# A nanobody against the N-terminal face of YoeB

A methionine, the very first residue of the target chain, marked one end of this binding site. From there the site ran along an isoleucine-rich strand and took in lysines on nearby helices. The target was the endoribonuclease YoeB from Lactobacillales, and the binder was a nanobody, numbered here sequentially along its chain. All structures and changes in binding described below were computed, and none was measured.

Target sequence: MSQWIIIPHKLVKRDDIPKLEQASLKEDFNEIVAILKENPYSRVRRMEKLNPKNREIYSMRINVQHRVVYTIDKKQKLVKIWSAWSHYEQRVPKK

Starting nanobody: QVQLQESGGGLVQPGGSLRLSCAASGTDFPDNVLGWYRQAPGKERELVASIYSSGTAGYAESVEGRFTISRDNVKNTLYLQMNSLKPEDTAMYYCRDFDDDSWGQGTQVTVSS

Folding the sequences together gives this model.
Amino acid sequence: MSQWIIIPHKLVKRDDIPKLEQASLKEDFNEIVAILKENPYSRVRRMEKLNPKNREIYSMRINVQHRVVYTIDKKQKLVKIWSAWSHYEQRVPKK
Amino acid sequence: QVQLQESGGGLVQPGGSLRLSCAASGTDFPDNVLGWYRQAPGKERELVASIYSSGTAGYAESVEGRFTISRDNVKNTLYLQMNSLKPEDTAMYYCRDFDDDSWGQGTQVTVSS
């Protein structure tokens, strides 16, 4: 089993995905999920590590306005998607 | 409160089959990513199979072609059909809900003559 398991936060499922569908951005989101399943360290879609860098929170751009914000659990090969539309700060664990 | 309860384990001869079930309550089962793990004595838990809400499944190489994961979103039940069982498959099998980070208590599978 070479693929990573992608777990969207409940608010991504409830709030962000419907907004992406309304904006016709669901296909871009799906492409990012496919990339994350293969390698969450891929340097595509303007991937960046967000500040402060020691929190190890990453993003990939959906478009100029929106991004997928995620964290990586290398030991379990899991990727948690915290946001795909709005601010991620209230959703990610502090520290 | 999320509750996961496995059943269907037992003693079986090599080459045999078992079907494991995991009954779920207190969770949004149809929308969640689910999986089966196993743990042999003295070893770490390892992922055996996973299944997304879409039905897309993944398998560990050691079980691919022999095991089939499935879900019944009406009954809120996860299944693992295990065919062509080998002694190496002997382990405690656990279901997991990835979204809620919840585990069942496990069901023992023993493959021995």
């Amino acid at each position: 089993m070479s693929q990573w398991i992608i777990i969207p936060h409940k608010l991504v499922k409830r709030d962000d995905i419907p907004k992406l569908e309304q904006a016709s951005l669901k296909e871009d989101f799906n492409e990012i999920v496919a990339i994350l399943k293969e390698n969450p360290y891929s340097r595509v879609r303007r991937m960046e590590k967000l500040n402060p860098k020691n929190r190890e929170i990453y993003s990939m751009r959906i478009n100029v306005q929106h991004r997928v914000v995620y964290t990586i659990d290398k030991k379990q090969k899991l990727v948690k998607i915290w946001s795909a539309w709005s601010h991620y700060e209230q959703r990610v664990p502090k520290k | 409160q999320v509750q996961l309860q496995e059943s269907g384990g037992g003693l079986v001869q090599p080459g045999g089959s078992l079907r494991l079930s995991c009954a779920a309550s207190g969770t949004d089962f149809p929308d969640n990513v689910l999986g089966w793990y196993r743990q042999a004595p003295g070893k770490e838990r390892e992922l055996v199979a996973s299944i997304y809400s879409s039905g897309t499944a993944g398998y560990a190489e050691s079980v691919e072609g022999r095991f089939t994961i499935s879900r019944d979103n009406v009954k809120n039940t996860l299944y693992l059909q295990m065919n062509s069982l080998k002694p190496e498959d002997t382990a405690m099998y656990y279901c997991r809900d990835f979204d809620d980070d919840s585990w069942g208590q496990g069901t023992q599978v023993t493959v021995s003559s």

In the starting model, the binder's Phe98 lay against target Ile5, Ile7 and Leu78, with binder Val33 also on Ile7 and framework Leu47 on target Met1 and Ile5. Binder Tyr52 hydrogen-bonded to the backbone of target Ile6 and leaned on target Lys37, while binder Arg96 hydrogen-bonded to target Gln76. Target Lys13 met both the backbone of binder Asp31 and the carboxylate of binder Asp99. Each variant was built on the incumbent, the best design up to that point, and compared with it.

## CDR3 and the hydrophobic patch

Our model suggested that F98V severely hindered recognition of the target. The phenylalanine in CDR3 had spanned target Ile5, Ile7 and Leu78, and with valine the nanobody could not be placed reliably. Valine is also hydrophobic, but was probably too short to cover the patch.

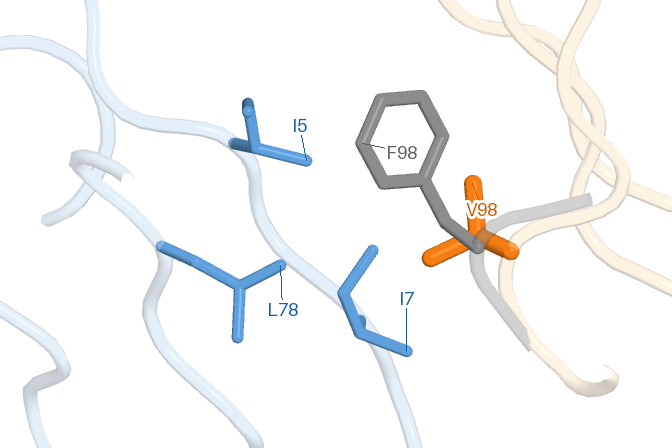
F98V beside target Ile5, Ile7 and Leu78, with the old side chain gray, the new one orange and target residues blue, as in all the close-ups. Dashes in these pictures mark polar contacts in a single prediction; only those that persist from model to model count as bonds in the text.

As a variant of the incumbent, R96F/F98H was predicted to be a much weaker binder. No dependable binding mode emerged. Phenylalanine could not supply the arginine's hydrogen bond to Gln76, and histidine offered the patch a smaller, more polar ring, so either mutation could have been responsible.

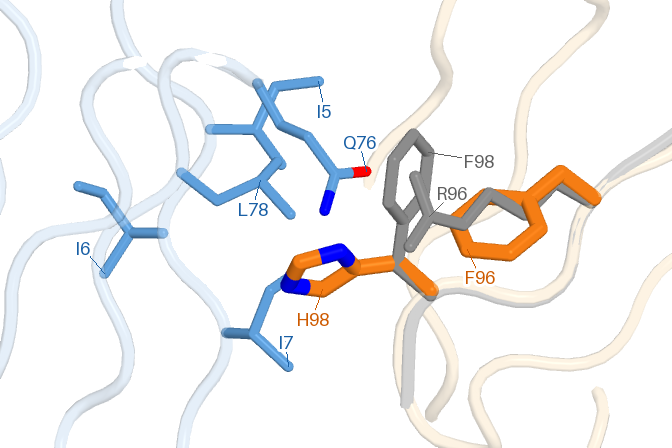
R96F/F98H laid onto the earlier design's pose, with target Ile5, Ile6, Ile7, Gln76 and Leu78.

For F98T, the prediction was far looser binding. Again the docking was uncertain. Threonine has roughly the shape of valine, and would have added a hydroxyl to the same shortage of reach.

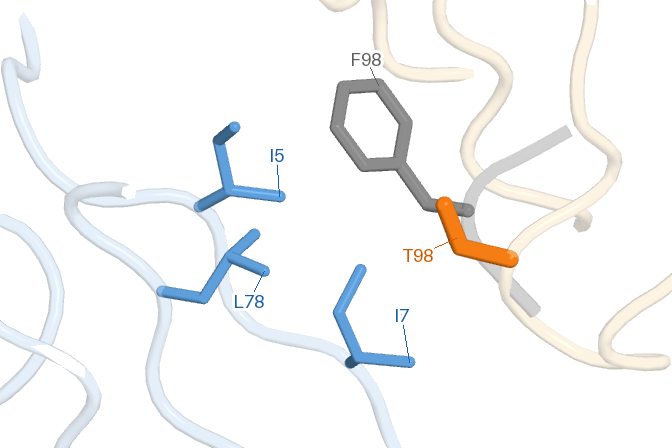
F98T with target Ile5, Ile7 and Leu78.

With G58D/F98S present, the binder's computed hold loosened sharply. Gly58 in CDR2 had only grazed target Met1, and the variant had no trustworthy pose in which to judge the aspartate. Replacing the ring with a small, polar serine could plausibly have sufficed, though the two effects were not separated.

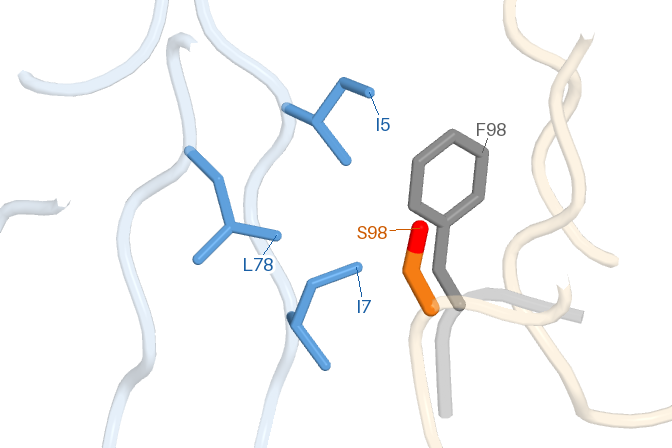
The F98S mutation of G58D/F98S, with target Ile5, Ile7 and Leu78.

From what the model said, V33Y/F98W likely diminished binding a great deal. Both original side chains had rested on target Ile7, and enlarging them together left no convincing complex. Crowding was a reasonable guess, but tryptophan was never tested alone.

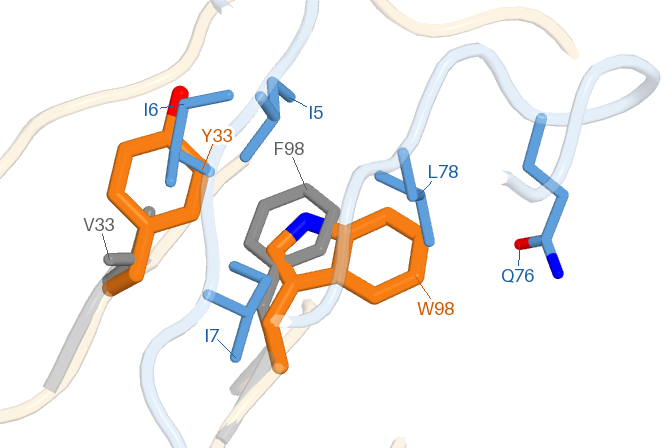
V33Y/F98W laid onto the earlier design's pose, with target Ile5, Ile6, Ile7, Gln76 and Leu78.

With F98N, the binder was expected to bind far less avidly. Its position on the target was again unresolved, presumably because a short, polar amide made a poor cover for aliphatic side chains. The starting design remained the incumbent.

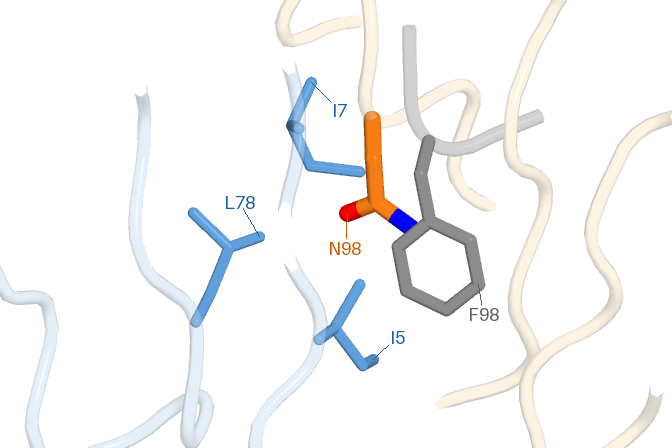
F98N with target Ile5, Ile7 and Leu78.

## The flanks of CDR2

The model suggested that Y59H left recognition about the same. The binder's tyrosine had only brushed target Met1, and histidine made no lasting contact, so there seemed little to lose or gain. The mutation was not kept.

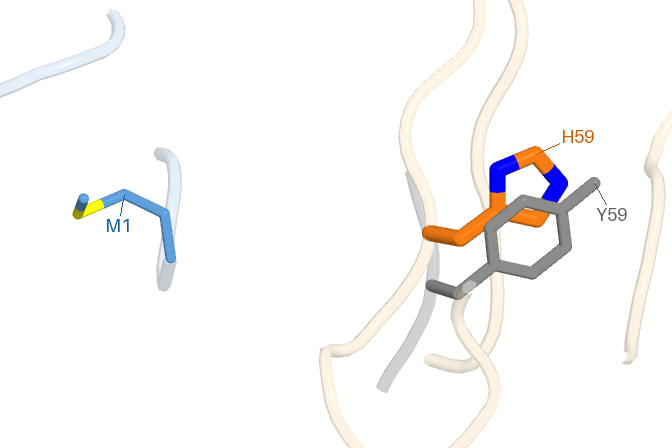
Y59H with target Met1.

T56E was predicted to be a stronger binder than the incumbent. Threonine had made no persistent contact, whereas glutamate formed a salt bridge with target Lys37. Its extra length and negative charge apparently put an idle position to use, and this variant became the incumbent.

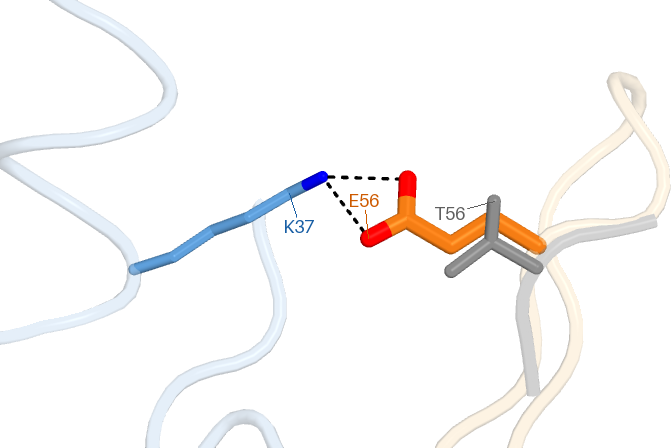
T56E with target Lys37.

## Around target Gln76 and Lys13

As for R96K, the model had it binding much more loosely, and it was dropped. The binder's arginine had hydrogen-bonded to Gln76, which lysine scarcely reached. Since the positive charge was preserved, the likely requirement was the reach and hydrogen-bonding geometry of the guanidinium group.

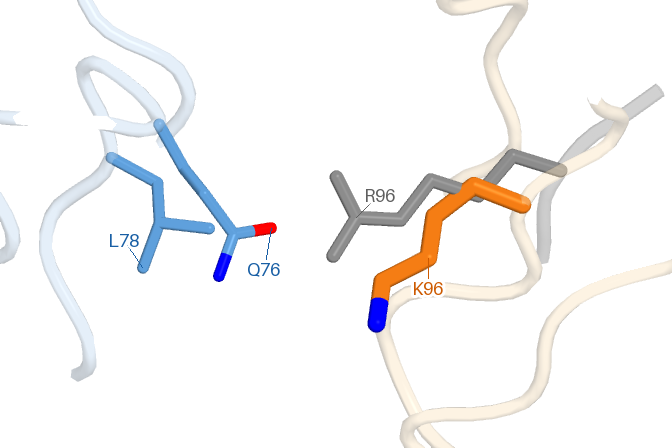
R96K with target Gln76 and Leu78.

Once D31S was present, the predicted hold tightened. This CDR1 position kept its backbone hydrogen bond to Lys13, and the serine added a further hydrogen bond to the same lysine. An aspartate might look the more natural partner, but it had formed no salt bridge there, and the small hydroxyl was perhaps better placed. D31S was carried forward alongside T56E.

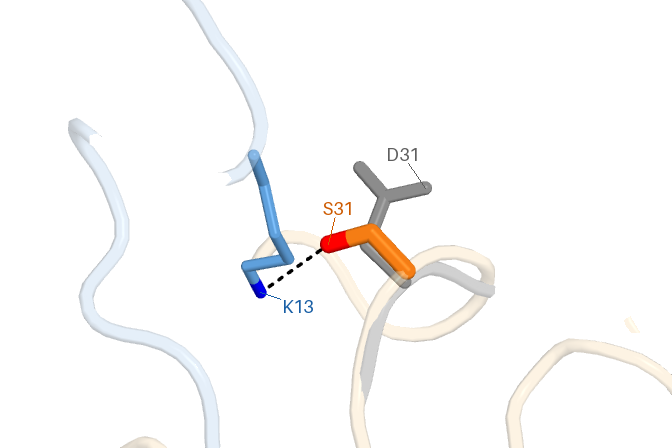
D31S with target Lys13.

By the model's account, N32Y/R96Y likely cut binding substantially. Binder Asn32 hydrogen-bonded to Lys13 in the incumbent, but its replacement made no sustained contact, and Ser31 also lost a hydrogen bond to that lysine. Tyr96 only skimmed Gln76. Binder Tyr37 picked up a hydrogen bond to Gln76 and binder Ser50 settled on Ile5, evidently without making up for the losses. The pair was discarded.

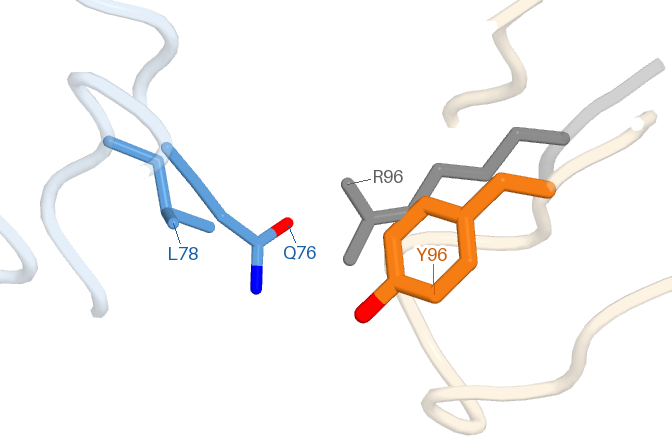
The R96Y mutation of N32Y/R96Y, with target Gln76 and Leu78.

With Y52A/R96V, the modelled nanobody bound far less avidly. Alanine gave up the tyrosine's hydrogen bond to the Ile6 backbone and its packing against Ile6 and Lys37, while valine fell out of contact with Gln76. Ser50 again gained contact with Ile5, and Ser31 again lost a bond to Lys13. Neither truncation could be blamed alone, and the incumbent stood.

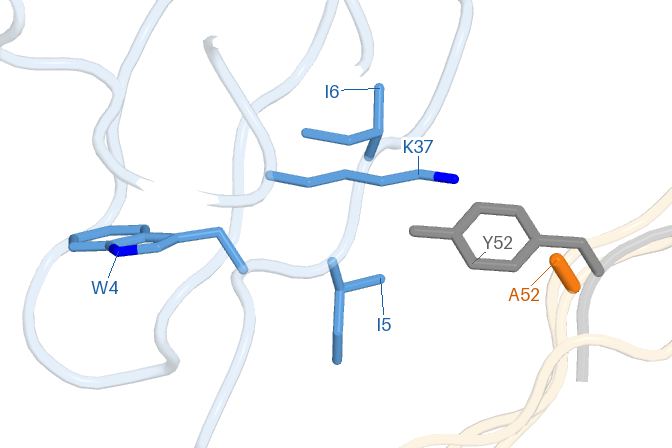
The Y52A mutation of Y52A/R96V, with target Trp4, Ile5, Ile6 and Lys37.

## CDR2 along the N-terminal strand

Our model suggested that S50Q/G58N enhanced recognition. Ser50 had hardly met target Ile5 and Gly58 had no regular partner in the incumbent; now glutamine lay against Ile5 and asparagine against Met1, although binder Leu47 lost its contact with Ile5. The longer side chains probably filled space along the strand, as polar residues can when they lie flat against a surface. The credit belonged to the pair, and both entered the incumbent.

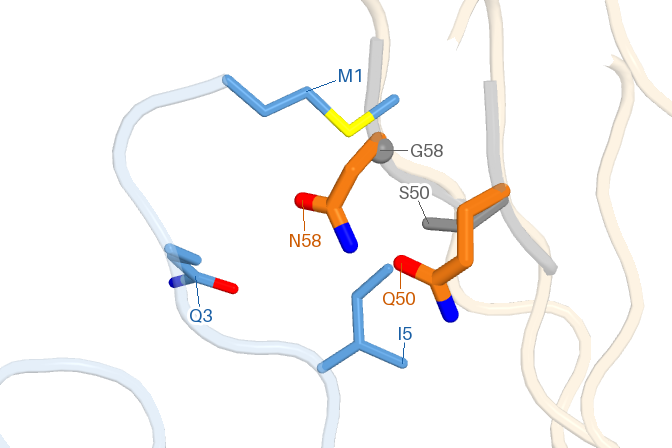
S50Q/G58N with target Met1, Gln3 and Ile5.

Y52N was a weaker binder than this incumbent in the prediction, and was set aside. Asparagine lost the hydrogen bond to the Ile6 backbone and kept only a glancing contact with Lys37, though binder Asn58 gained a hydrogen bond to target Gln3. Tyrosine seemed suited to this position because its ring could support the lysine's aliphatic stem while its hydroxyl reached the strand.

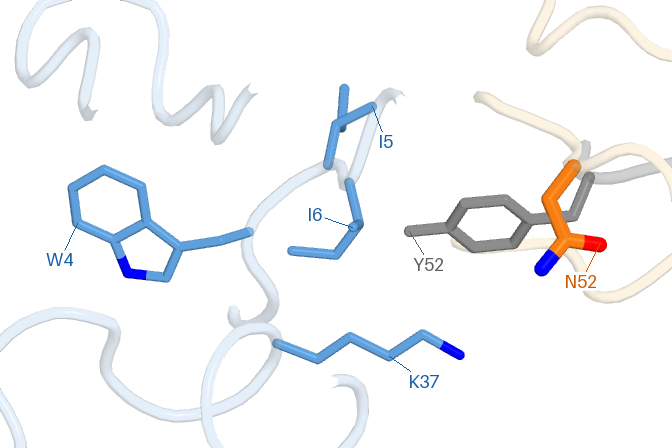
Y52N with target Trp4, Ile5, Ile6 and Lys37.

For Y52I/F98L, computed binding was far looser, and the incumbent was retained. The tyrosine's contacts with Ile6 and Lys37 and the phenylalanine's with the patch gave way to an uncertain placement. Hydrophobicity at both positions was apparently not enough, although leucine could not be judged apart from the loss of the tyrosine.

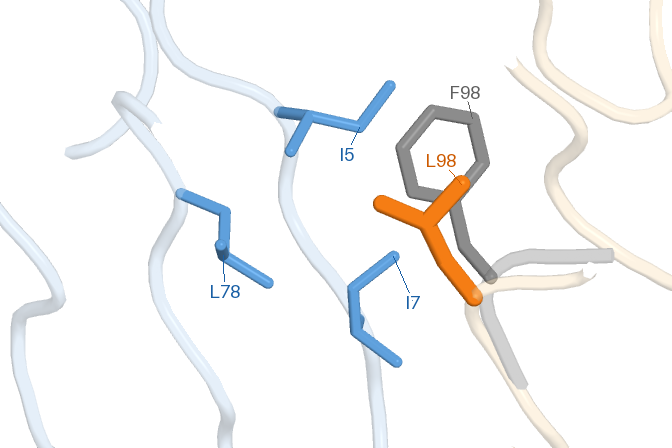
The F98L mutation of Y52I/F98L, with target Ile5, Ile7 and Leu78.

With Q50S/E56T in place, the expected hold slackened greatly, and the variant was rejected. These reversions removed the salt bridge to Lys37 and most of the contact between position 50 and Ile5. Asn58, though unchanged, also came off Met1, hinting that its packing depended on the surrounding CDR2 residues.

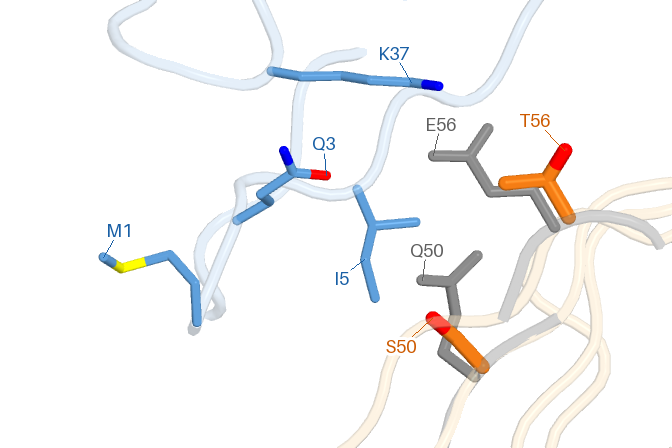
Q50S/E56T with target Met1, Gln3, Ile5 and Lys37.

## The final design

The best design overall carried D31S/S50Q/T56E/G58N. It was predicted to bind far better than the starting nanobody, with a confidently modelled interface.

Final sequence: QVQLQESGGGLVQPGGSLRLSCAASGTDFPSNVLGWYRQAPGKERELVAQIYSSGEANYAESVEGRFTISRDNVKNTLYLQMNSLKPEDTAMYYCRDFDDDSWGQGTQVTVSS

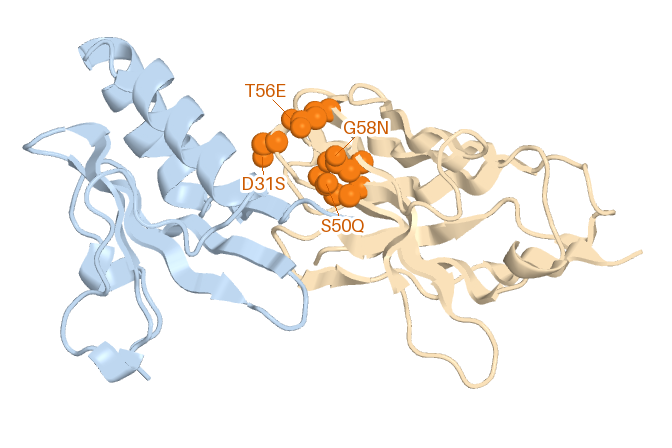
The whole final complex, with the target pale blue, the binder pale orange and the side chains that differ from the start as orange spheres.

## What YoeB wants from a binder

The predictions favored keeping the core and adding contacts around it. That core was binder Phe98 over target Ile5, Ile7 and Leu78, flanked by Val33, together with Arg96 reaching Gln76 and Tyr52 spanning the Ile6 backbone and Lys37.

Around it, target Lys37 favored an acidic partner, glutamate at binder position 56. Lys13 was served by hydrogen bonds from binder Ser31 and Asn32 and a salt bridge from Asp99. Gln50 and Asn58, taken together, suited target Ile5 and Met1, with framework Leu47 also on Met1.

The predictions argued against small or polar residues at binder position 98, against even the conservative lysine at 96, and against shortening Tyr52. Bulkier rings at 33 and 98 also fared poorly, though they were tried only together.